# Binder variants against a Clostridium botulinum protein

The target is the sugar fermentation stimulation protein homolog from Clostridium botulinum.

Target sequence: MIFEKKTHIVEFVRRPNRFQGYVIIDGKEELVHVPNTGRCKEILIPGCRALIREENGQNRKTRFSLIGAYKGKNLINIDSQIPNKVVEEALINKKINGLEKYTKICREKTFGNSRFDFKLEDPLNNEYYLEVKGVTLEENGLCRFPDAPTERGTKHLLELIEVKNNNIGAGVLFLVQLENVKSFSPNDDTDPKFAAALKKAKSSGVDIFVYKCSVSENHIELSQSVELKL

Starting minibinder: QLPEGYEFLTEEQYRARFRELLEHLGDDREELHREFRRAFVAAGLVDPDYDVGDDDFFQDLFEELLRERERRR

This is the structural model for those sequences.
């Protein structure tokens, strides 16, 4: 997807809490919204080159959102609201291997007591539930999820197992919001329960997709699959 | 400086504020969630168009504080 709103590169100063950051605009510190509650500890380093997006909505109190940063030469998108849009575009364009037959795409559908990011249907009305997780944590070409412990992330995986137990298609897609990556693993150092649930989901027949993105200062799109290492 | 009408809250401060908020609300889970979101917007922590439903931390925090409330009752 091409960003509809204008973007700029600015200097990142600090992150006082998970929702807010400070950047330098015209030589002055300005408060910006951070649409990512992950730690981003290795990305949002004081003095780094940050990607900010202009915001135009009424009743907004910040002019900009902090949607990315350079880690060395690599641009990482950190907007946690973008992964579902990227995946929806990829589903429409049949870019996700194994999901091409699902021609009807519905957002935010409930199965039992669980809300999933997508419900897909093929022409024969066979159903598929898909959950999407954005990934920004990268070290030496290895991406990992999550960046911080997530009870909700673990709950989603267990609920996808229940979808499979009802003979319905189920999958989780990890969208790596950067380009230069080699492989993906669950972050068992940070969240051993999530890692165990992911292994259980795979063994229960839940599909695991891992895709990286092509990322620039004005665009992000799903590109290629990434090797899963469990 | 924060924009007019915004507060700078540390994590400890906004956790304490929202814990207190939930103590004063009823038992309707959908209403609790709406008021929790509204308080984040009013504090300037998230923008009005931010989809908290897609945010694992926000949802986990809501569940954590709600569980704490239920233990105290």
């Amino acid at each position: 997807m091409i960003f509809e709103k204008k973007t700029h590169i600015v200097e990142f100063v600090r992150r006082p809490n998970r929702f807010q950051g400070y950047v330098i605009i015209d030589g002055k510190e300005e408060l910006v919204h951070v649409p990512n509650t992950g730690r981003c500890k290795e990305i949002l380093i004081p003095g780094c080159r940050a990607l900010i997006r202009e915001e135009n909505g009424q009743n907004r109190k910040t002019r900009f959102s902090l949607i990315g940063a350079y880690k060395g030469k690599n641009l990482i998108n950190i907007d946690s609201q973008i992964p579902n849009k990227v995946v929806e575009e990829a589903l429409i364009n049949k870019k996700i291997n194994g999901l091409e037959k699902y021609t009807k795409i519905c957002r935010e559908k409930t199965f039992g007591n669980s809300r999933f990011d997508f419900k897909l249907e093929d022409p024969l009305n066979n159903e598929y539930y898909l959950e999407v997780k954005g990934v920004t944590l990268e070290e030496n070409g290895l991406c990992r999820f999550p960046d911080a412990p997530t009870e909700r992330g673990t709950k989603h995986l267990l609920e996808l197992i229940e979808v499979k137990n009802n003979n319905i298609g189920a999958g989780v897609l990890f969208l790596v919001q950067l380009e230069n990556v080699k492989s993906f693993s669950p972050n068992d150092d940070t969240d051993p329960k999530f890692a165990a649930a992911l292994k259980k989901a795979k063994s229960s027949g839940v599909d695991i997709f891992v895709y990286k993105c092509s990322v620039s200062e004005n665009h992000i799109e799903l590109s290629q699959s990434v090797e899963l290492k469990l | 400086q924060l924009p007019e009408g915004y507060e700078f809250l540390t994590e400890e401060q906004y956790r304490a504020r929202f814990r207190e908020l939930l103590e004063h609300l009823g038992d309707d889970r959908e209403e609790l969630h709406r008021e929790f979101r509204r308080a984040f917007v009013a504090a300037g922590l998230v923008d009005p168009d931010y989809d908290v439903g897609d945010d694992d931390f926000f949802q986990d925090l809501f569940e954590e504080l709600l569980r704490e409330r239920e233990r105290r009752r």

All structures and changes in binding here are computed predictions, not measurements.

## Step 1

Two loop mutations come together: D to P at position 47 and D to N at position 51. Binder D47 hydrogen bonds to target H33 and T62 and forms a salt bridge with R60. Binder D51 makes a backbone hydrogen bond to target Q81 and sits near the like-charged E108.

With both mutations, this binder is predicted to grip the target slightly better, and it becomes the incumbent. P47 still rests against target H33 and R60, without the polar bonds. N51 keeps its backbone bond and adds a hydrogen bond to target E108. A stiffer loop or less repulsion could contribute, but this step cannot separate them.

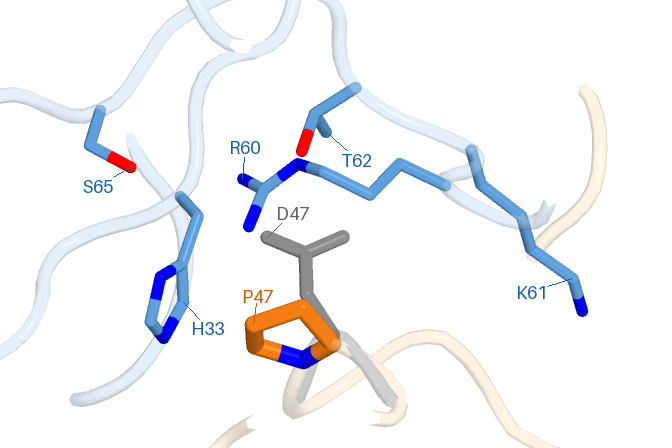
D to P at position 47, with the old side chain gray, the new one orange, and target H33, R60, K61, T62 and S65 blue. Only one of the repeated predictions is pictured each time, with dashes for its possible hydrogen bonds; the text follows the consensus of the predictions, so the two can differ.

## Step 2

The mutation is Q to D at position 59, in helix 3, where the glutamine lies against target R152.

In the predictions, this appears to compromise binding, and the incumbent stays. D59 forms a salt bridge with target R152, but binder D56 loses its own bridge to that arginine, and binder G53 loses its backbone bond to it. The added carboxylate may compete for a partner that is already well engaged.

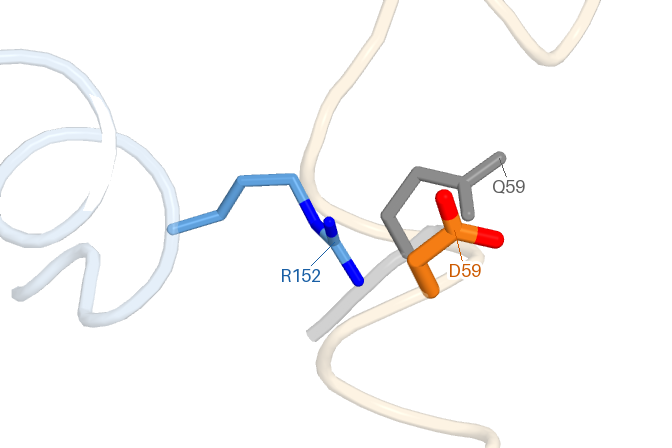
Q to D at position 59, beside target R152.

## Step 3

F to Y at position 57 alters a helix 3 ring that contacts target R18, F19 and T37.

The change increases the binder's predicted affinity and is carried forward. Y57 touches the same residues, so the contacts do not explain the gain. Its hydroxyl may suit the partly polar surroundings, although no new hydrogen bond appears.

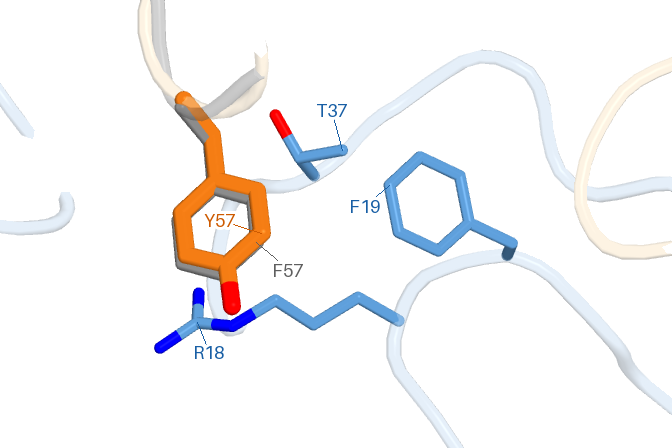
F to Y at position 57, with target R18, F19 and T37.

## Step 4

V to I at position 41 enlarges a helix 2 residue that has no lasting contact with the target.

The variant's modelled interaction keeps about the strength of the incumbent's, and valine stays. I41 also makes no consistent contact, which probably explains why the extra carbon matters little.

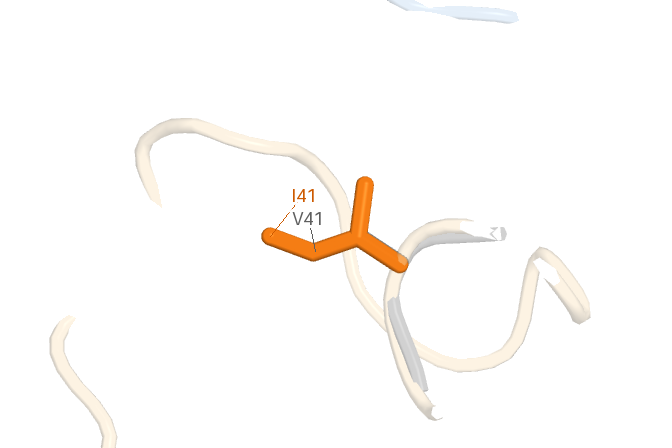
V to I at position 41, with no target residue near enough to draw.

## Step 5

Three loop mutations are combined: Y to F at position 6, G to E at position 53 and D to N at position 54. Binder Y6 touches target L31 and K61, and the binder's G53 backbone bonds to target R152. Binder D54 hydrogen bonds to target N84 and pairs with R107, but lies near the target's acidic E108 and D117.

Per the model, the set probably enhances recognition of the target slightly, and all three enter the incumbent. F6 adds contact with target Q20. E53 keeps the backbone bond and forms salt bridges with target R115 and R152. N54 keeps the bond to target N84 while shedding both the salt bridge and the repulsion. Better charge matching is plausible, though no single mutation can take the credit.

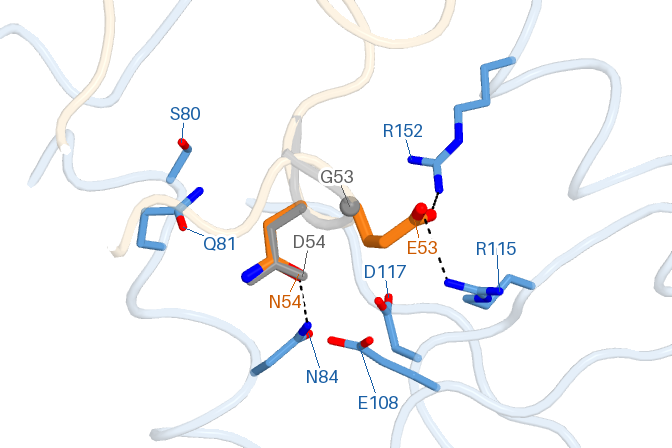
D to N at position 54 and G to E at position 53, near target N84, E108, R115, D117 and R152.

## Step 6

This step combines D to W at position 55, Y to W at position 57 and Q to T at position 59. Binder D55, just before helix 3, hydrogen bonds to target T37. Within that helix, Y57 touches target R18, F19 and T37, and Q59 touches target R152.

In this binder, the combination greatly reduces predicted binding and is dropped. W55 lies against target F19, P35 and T37, and its hydrogen bond moves to target S80. W57 and T59 keep their predecessors' partners, while binder backbone bonds to target Q20 and K61 disappear. Two bulky rings close together may shift the binder's seating, but the individual effects are unresolved.

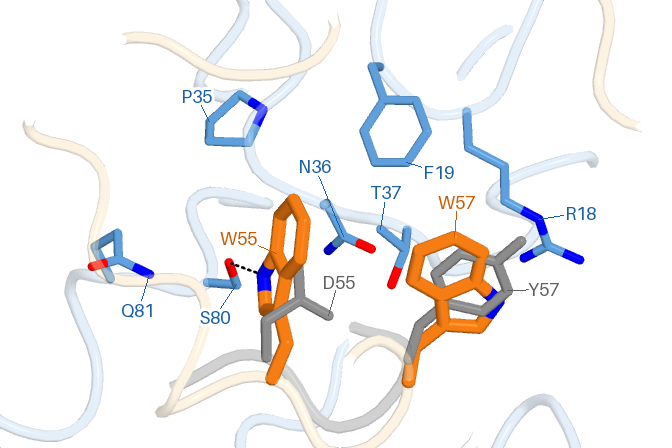
D to W at position 55 and Y to W at position 57, with target R18, F19, P35, T37 and S80.

## Step 7

E to D at position 53 shortens the loop side chain that forms salt bridges with target R115 and R152.

With aspartate, the binder is expected to grip the target about the same, and E53 stays. D53 retains the bridge to target R115 and the backbone bond to R152, but loses the R152 bridge and sits near target E108. The full reach of glutamate seems dispensable.

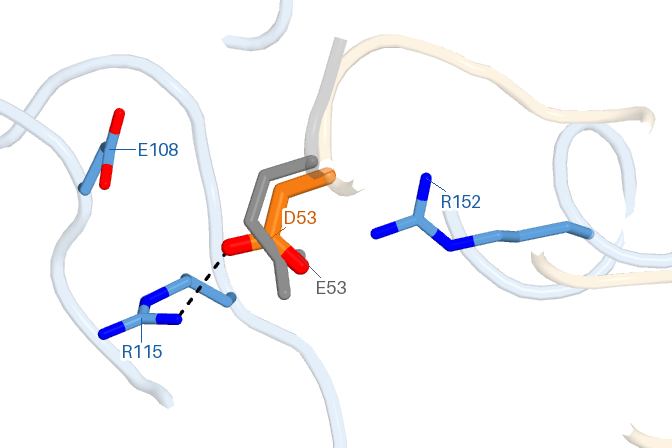
E to D at position 53, among target E108, R115 and R152.

## Step 8

The mutation is F to L at position 40, in helix 2, where the ring meets target F19.

Computationally, the swap appears to be neutral, and the incumbent is unchanged. L40 no longer holds a contact with the target. Binder L45, V46 and Y57 are among the other residues around target F19, which may make this ring expendable.

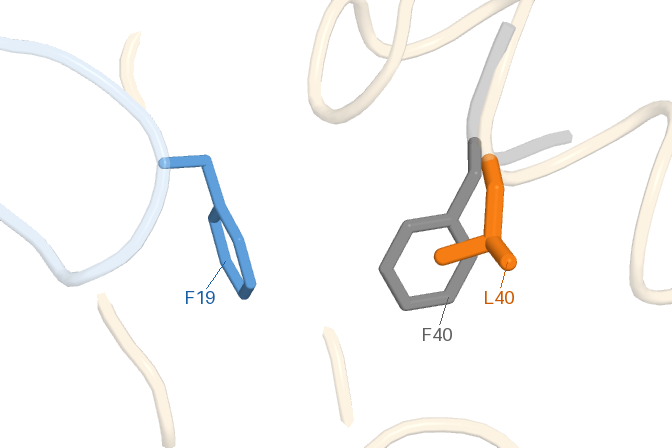
F to L at position 40, with target F19.

## Step 9

Y to W at position 14 enlarges a helix 1 residue that also leans on target F19.

The change leaves predicted affinity essentially unaltered and is not kept. W14 still touches target F19. Elsewhere, binder F6 loses its contacts while binder E7 picks up target P16 and L31. The larger ring seems to offer nothing beyond what tyrosine supplies.

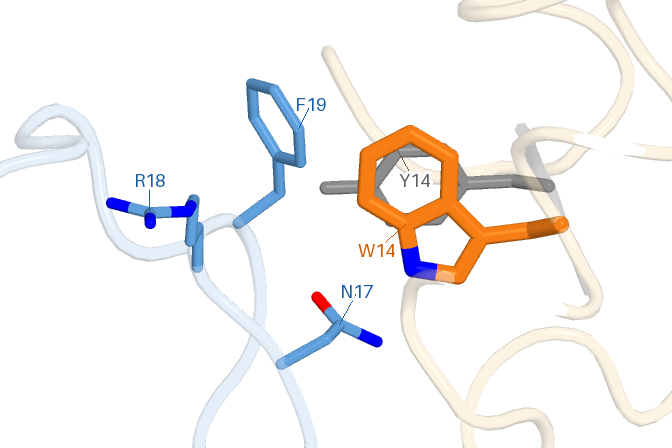
Y to W at position 14, beside target N17, R18 and F19.

## Step 10

Y to S at position 57 removes the helix 3 ring that covers target R18, F19 and T37.

The variant's computed interaction is about as strong as the incumbent's, and Y57 stays. S57 touches only target T37, while binder Y14 gains a hydrogen bond to target R18. That bond may compensate, or a hydroxyl at position 57 may matter more than a ring. The contacts do not settle it.

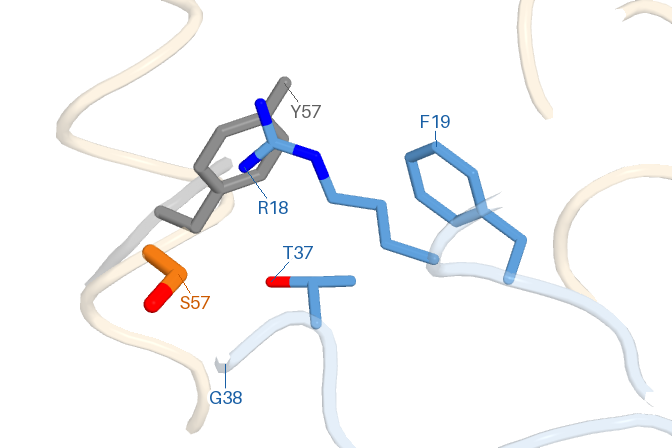
Y to S at position 57, with target R18, F19, T37 and G38.

## Step 11

N to L at position 54 replaces a loop amide that hydrogen bonds to target N84.

Per the model, leucine probably enhances recognition of the target, and it joins the incumbent. L54 gives up the hydrogen bond and settles against target Q81. Glutamine has a nonpolar stretch beneath its amide, and covering such a surface may be worth more than a polar bond that competes with water.

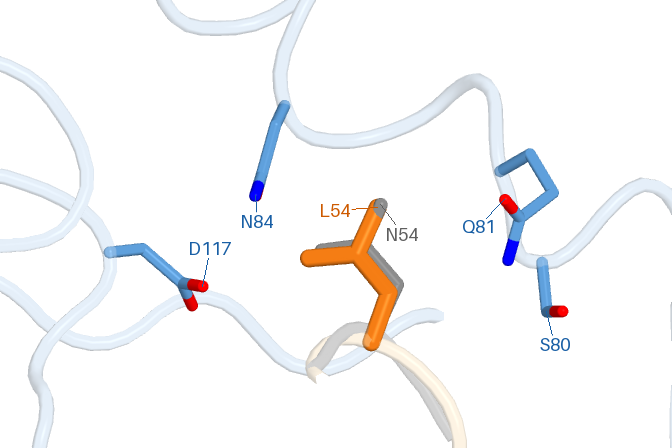
N to L at position 54, near target S80, Q81, N84 and D117.

## Step 12

The mutation is A to E at position 42, in helix 2, where alanine only grazes target K61.

In this binder, it does not appreciably alter predicted binding, so alanine stays. E42 makes a backbone hydrogen bond to target K61 but no salt bridge. Alanine makes that same bond in some other variants, so the new charge probably adds little.

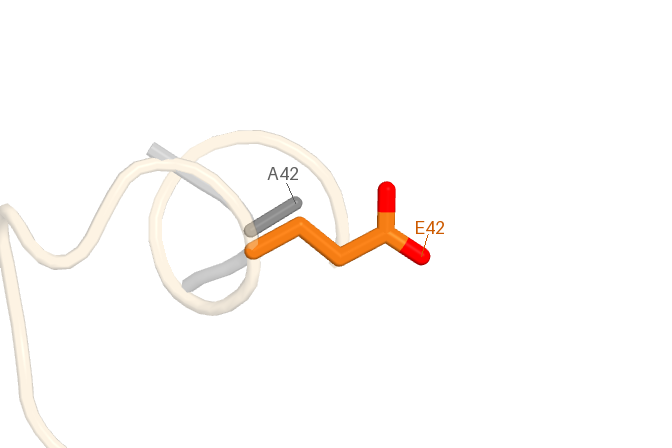
A to E at position 42, with no target residue close enough to show.

## Step 13

N to D at position 51 restores the starting loop residue. Binder N51 hydrogen bonds to target E108 and makes a backbone bond to target Q81.

With this reversal, the binder's predicted grip is about the same, and N51 remains. D51 keeps the backbone bond but places a negative charge near target E108. The backbone contact may be what counts here. The result also hints that P47 supplies the slight gain in step 1, though the surrounding sequence now differs.

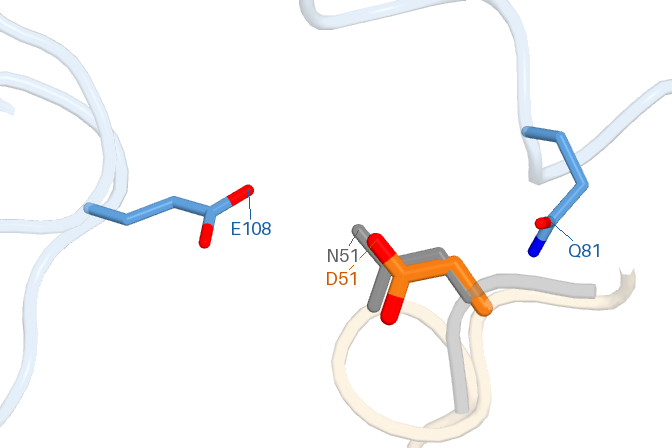
N to D at position 51, with target Q81 and E108.

## Step 14

D to W at position 56 replaces a helix 3 carboxylate that forms salt bridges with target K133 and R152.

The calculation suggests that this compromises binding, and the mutation is discarded. W56 hydrogen bonds to target T37, but the salt bridges are gone, and binder E53 also loses its hold on target R152. A bulky neutral ring probably cannot stand in for an acid at this basic patch.

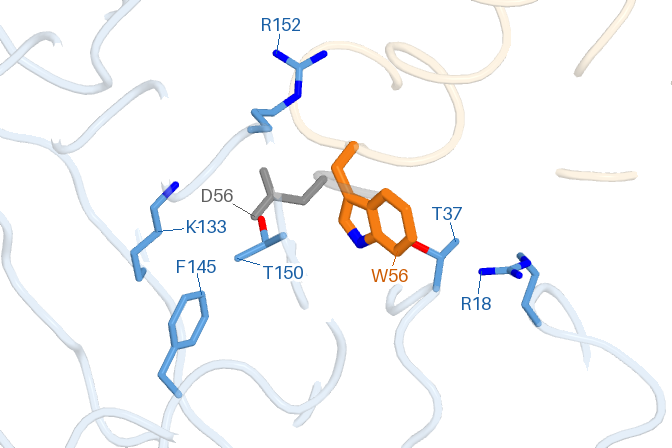
D to W at position 56, with target T37, K133, F145 and R152.

## Step 15

L to Q at position 54 puts an amide in place of the loop leucine resting on target Q81.

The change decreases the binder's predicted affinity, so L54 stays. Q54 merely brushes target S80, Q81, N84, R107 and E108. Asparagine and glutamine both rank below leucine, which supports the inference that this spot prefers nonpolar contact despite its polar neighbours.

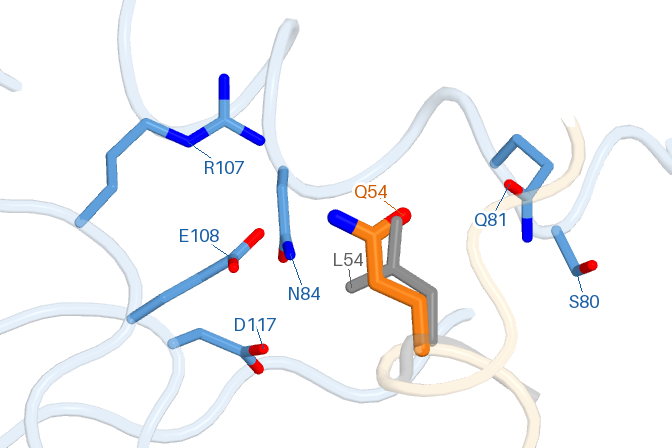
L to Q at position 54, among target S80, Q81, N84, R107 and E108.

## Step 16

Y to I at position 57 substitutes a branched aliphatic side chain for the ring against target R18, F19 and T37.

The variant's modelled interaction loses strength against the incumbent, which keeps tyrosine. I57 touches only target T37. Serine loses the same contacts without penalty, so the missing ring is an incomplete explanation. A preference for a hydroxyl would fit both phenylalanine and isoleucine ranking below tyrosine, but the comparisons use different incumbents and the idea is tentative.

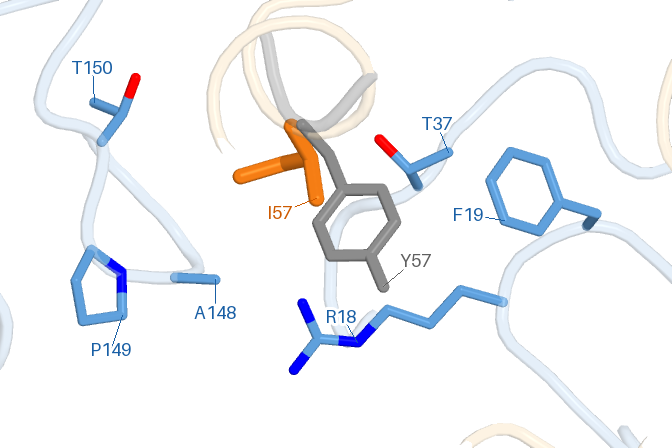
Y to I at position 57, with target R18, F19, T37 and P149.

## Step 17

The mutation is F to P at position 8, in the binder's N-terminal loop, where phenylalanine touches target P16.

Per the model, proline probably enhances recognition of the target, and it is carried forward. P8 keeps the contact with target P16 and adds Y22 and L31 on the target's strands. Its compact ring may fit this hydrophobic patch more closely while also restraining the loop.

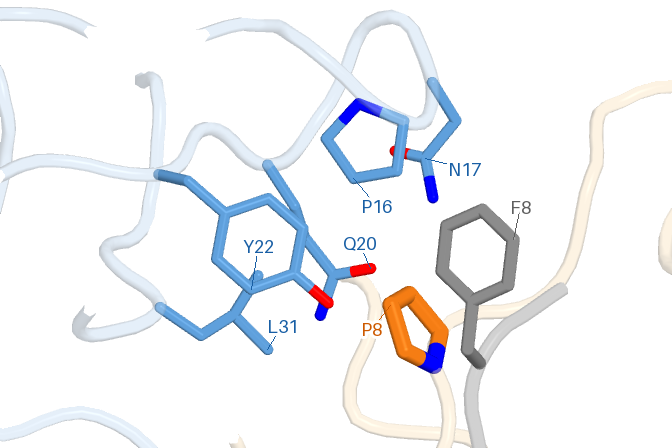
F to P at position 8, with target P16, N17, Q20, Y22 and L31.

## Step 18

V to I at position 46 lengthens a loop side chain in contact with target F19.

In this binder, the mutation makes little difference to predicted binding, and valine stays. I46 touches target F19 and finds no new partner, suggesting that valine is already large enough.

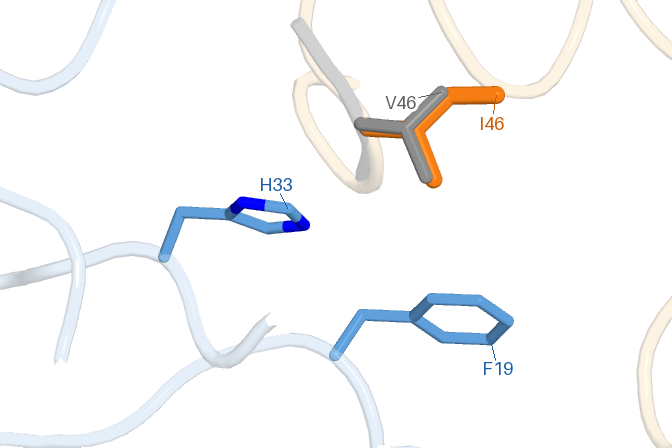
V to I at position 46, beside target F19 and H33.

## The final design

The best design overall is the incumbent from step 17: QLPEGFEPLTEEQYRARFRELLEHLGDDREELHREFRRAFVAAGLVPPDYNVELDDYFQDLFEELLRERERRR

It carries Y to F at position 6, F to P at position 8, D to P at position 47, D to N at position 51, G to E at position 53, D to L at position 54 and F to Y at position 57. Its predicted binding is far better than the starting design's, and its interface is modelled with confidence.

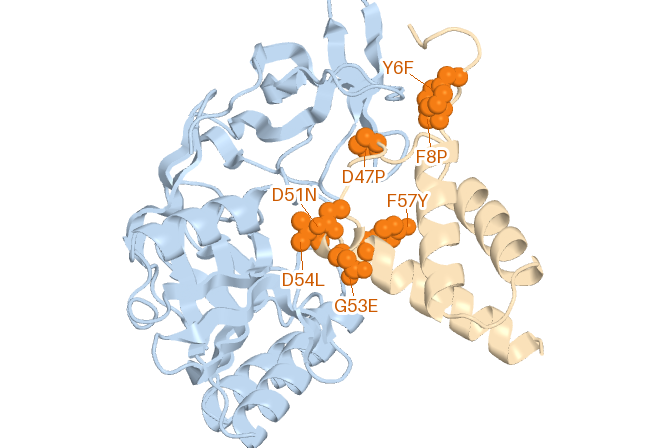
The whole final complex, with the target pale blue, the binder pale orange and side chains that differ from the start as orange spheres.

## What this target wants

The predictions favor well-placed acids facing target R115, K133 and R152. Binder D56 pairs with the last two, and position 53 accepts either glutamate or aspartate. Binder D55 bonds to target T37, while binder D60 and R67 engage the region around target E151, though none of these three is tested alone.

They also favor compact nonpolar contacts: proline at binder position 8 against target P16, Y22 and L31, and leucine at position 54 against target Q81. Binder F6 and P47 are supported only as parts of combined mutations. In the binder's central loop, P47 through Y50 cover target H33, P35 and R60, and position 51 holds its backbone bond with either asparagine or aspartate.

Around target F19, the favored design places hydrophobic or aromatic side chains at binder positions 14, 40, 45, 46 and 57. Tyrosine is preferred to phenylalanine or isoleucine at position 57, with serine tolerated. Extra bulk at positions 14 and 46 brings no predicted gain.

The predictions argue against another acid at binder position 59, an amide at position 54, tryptophan in place of D56, and the combination of tryptophans at positions 55 and 57 with threonine at position 59.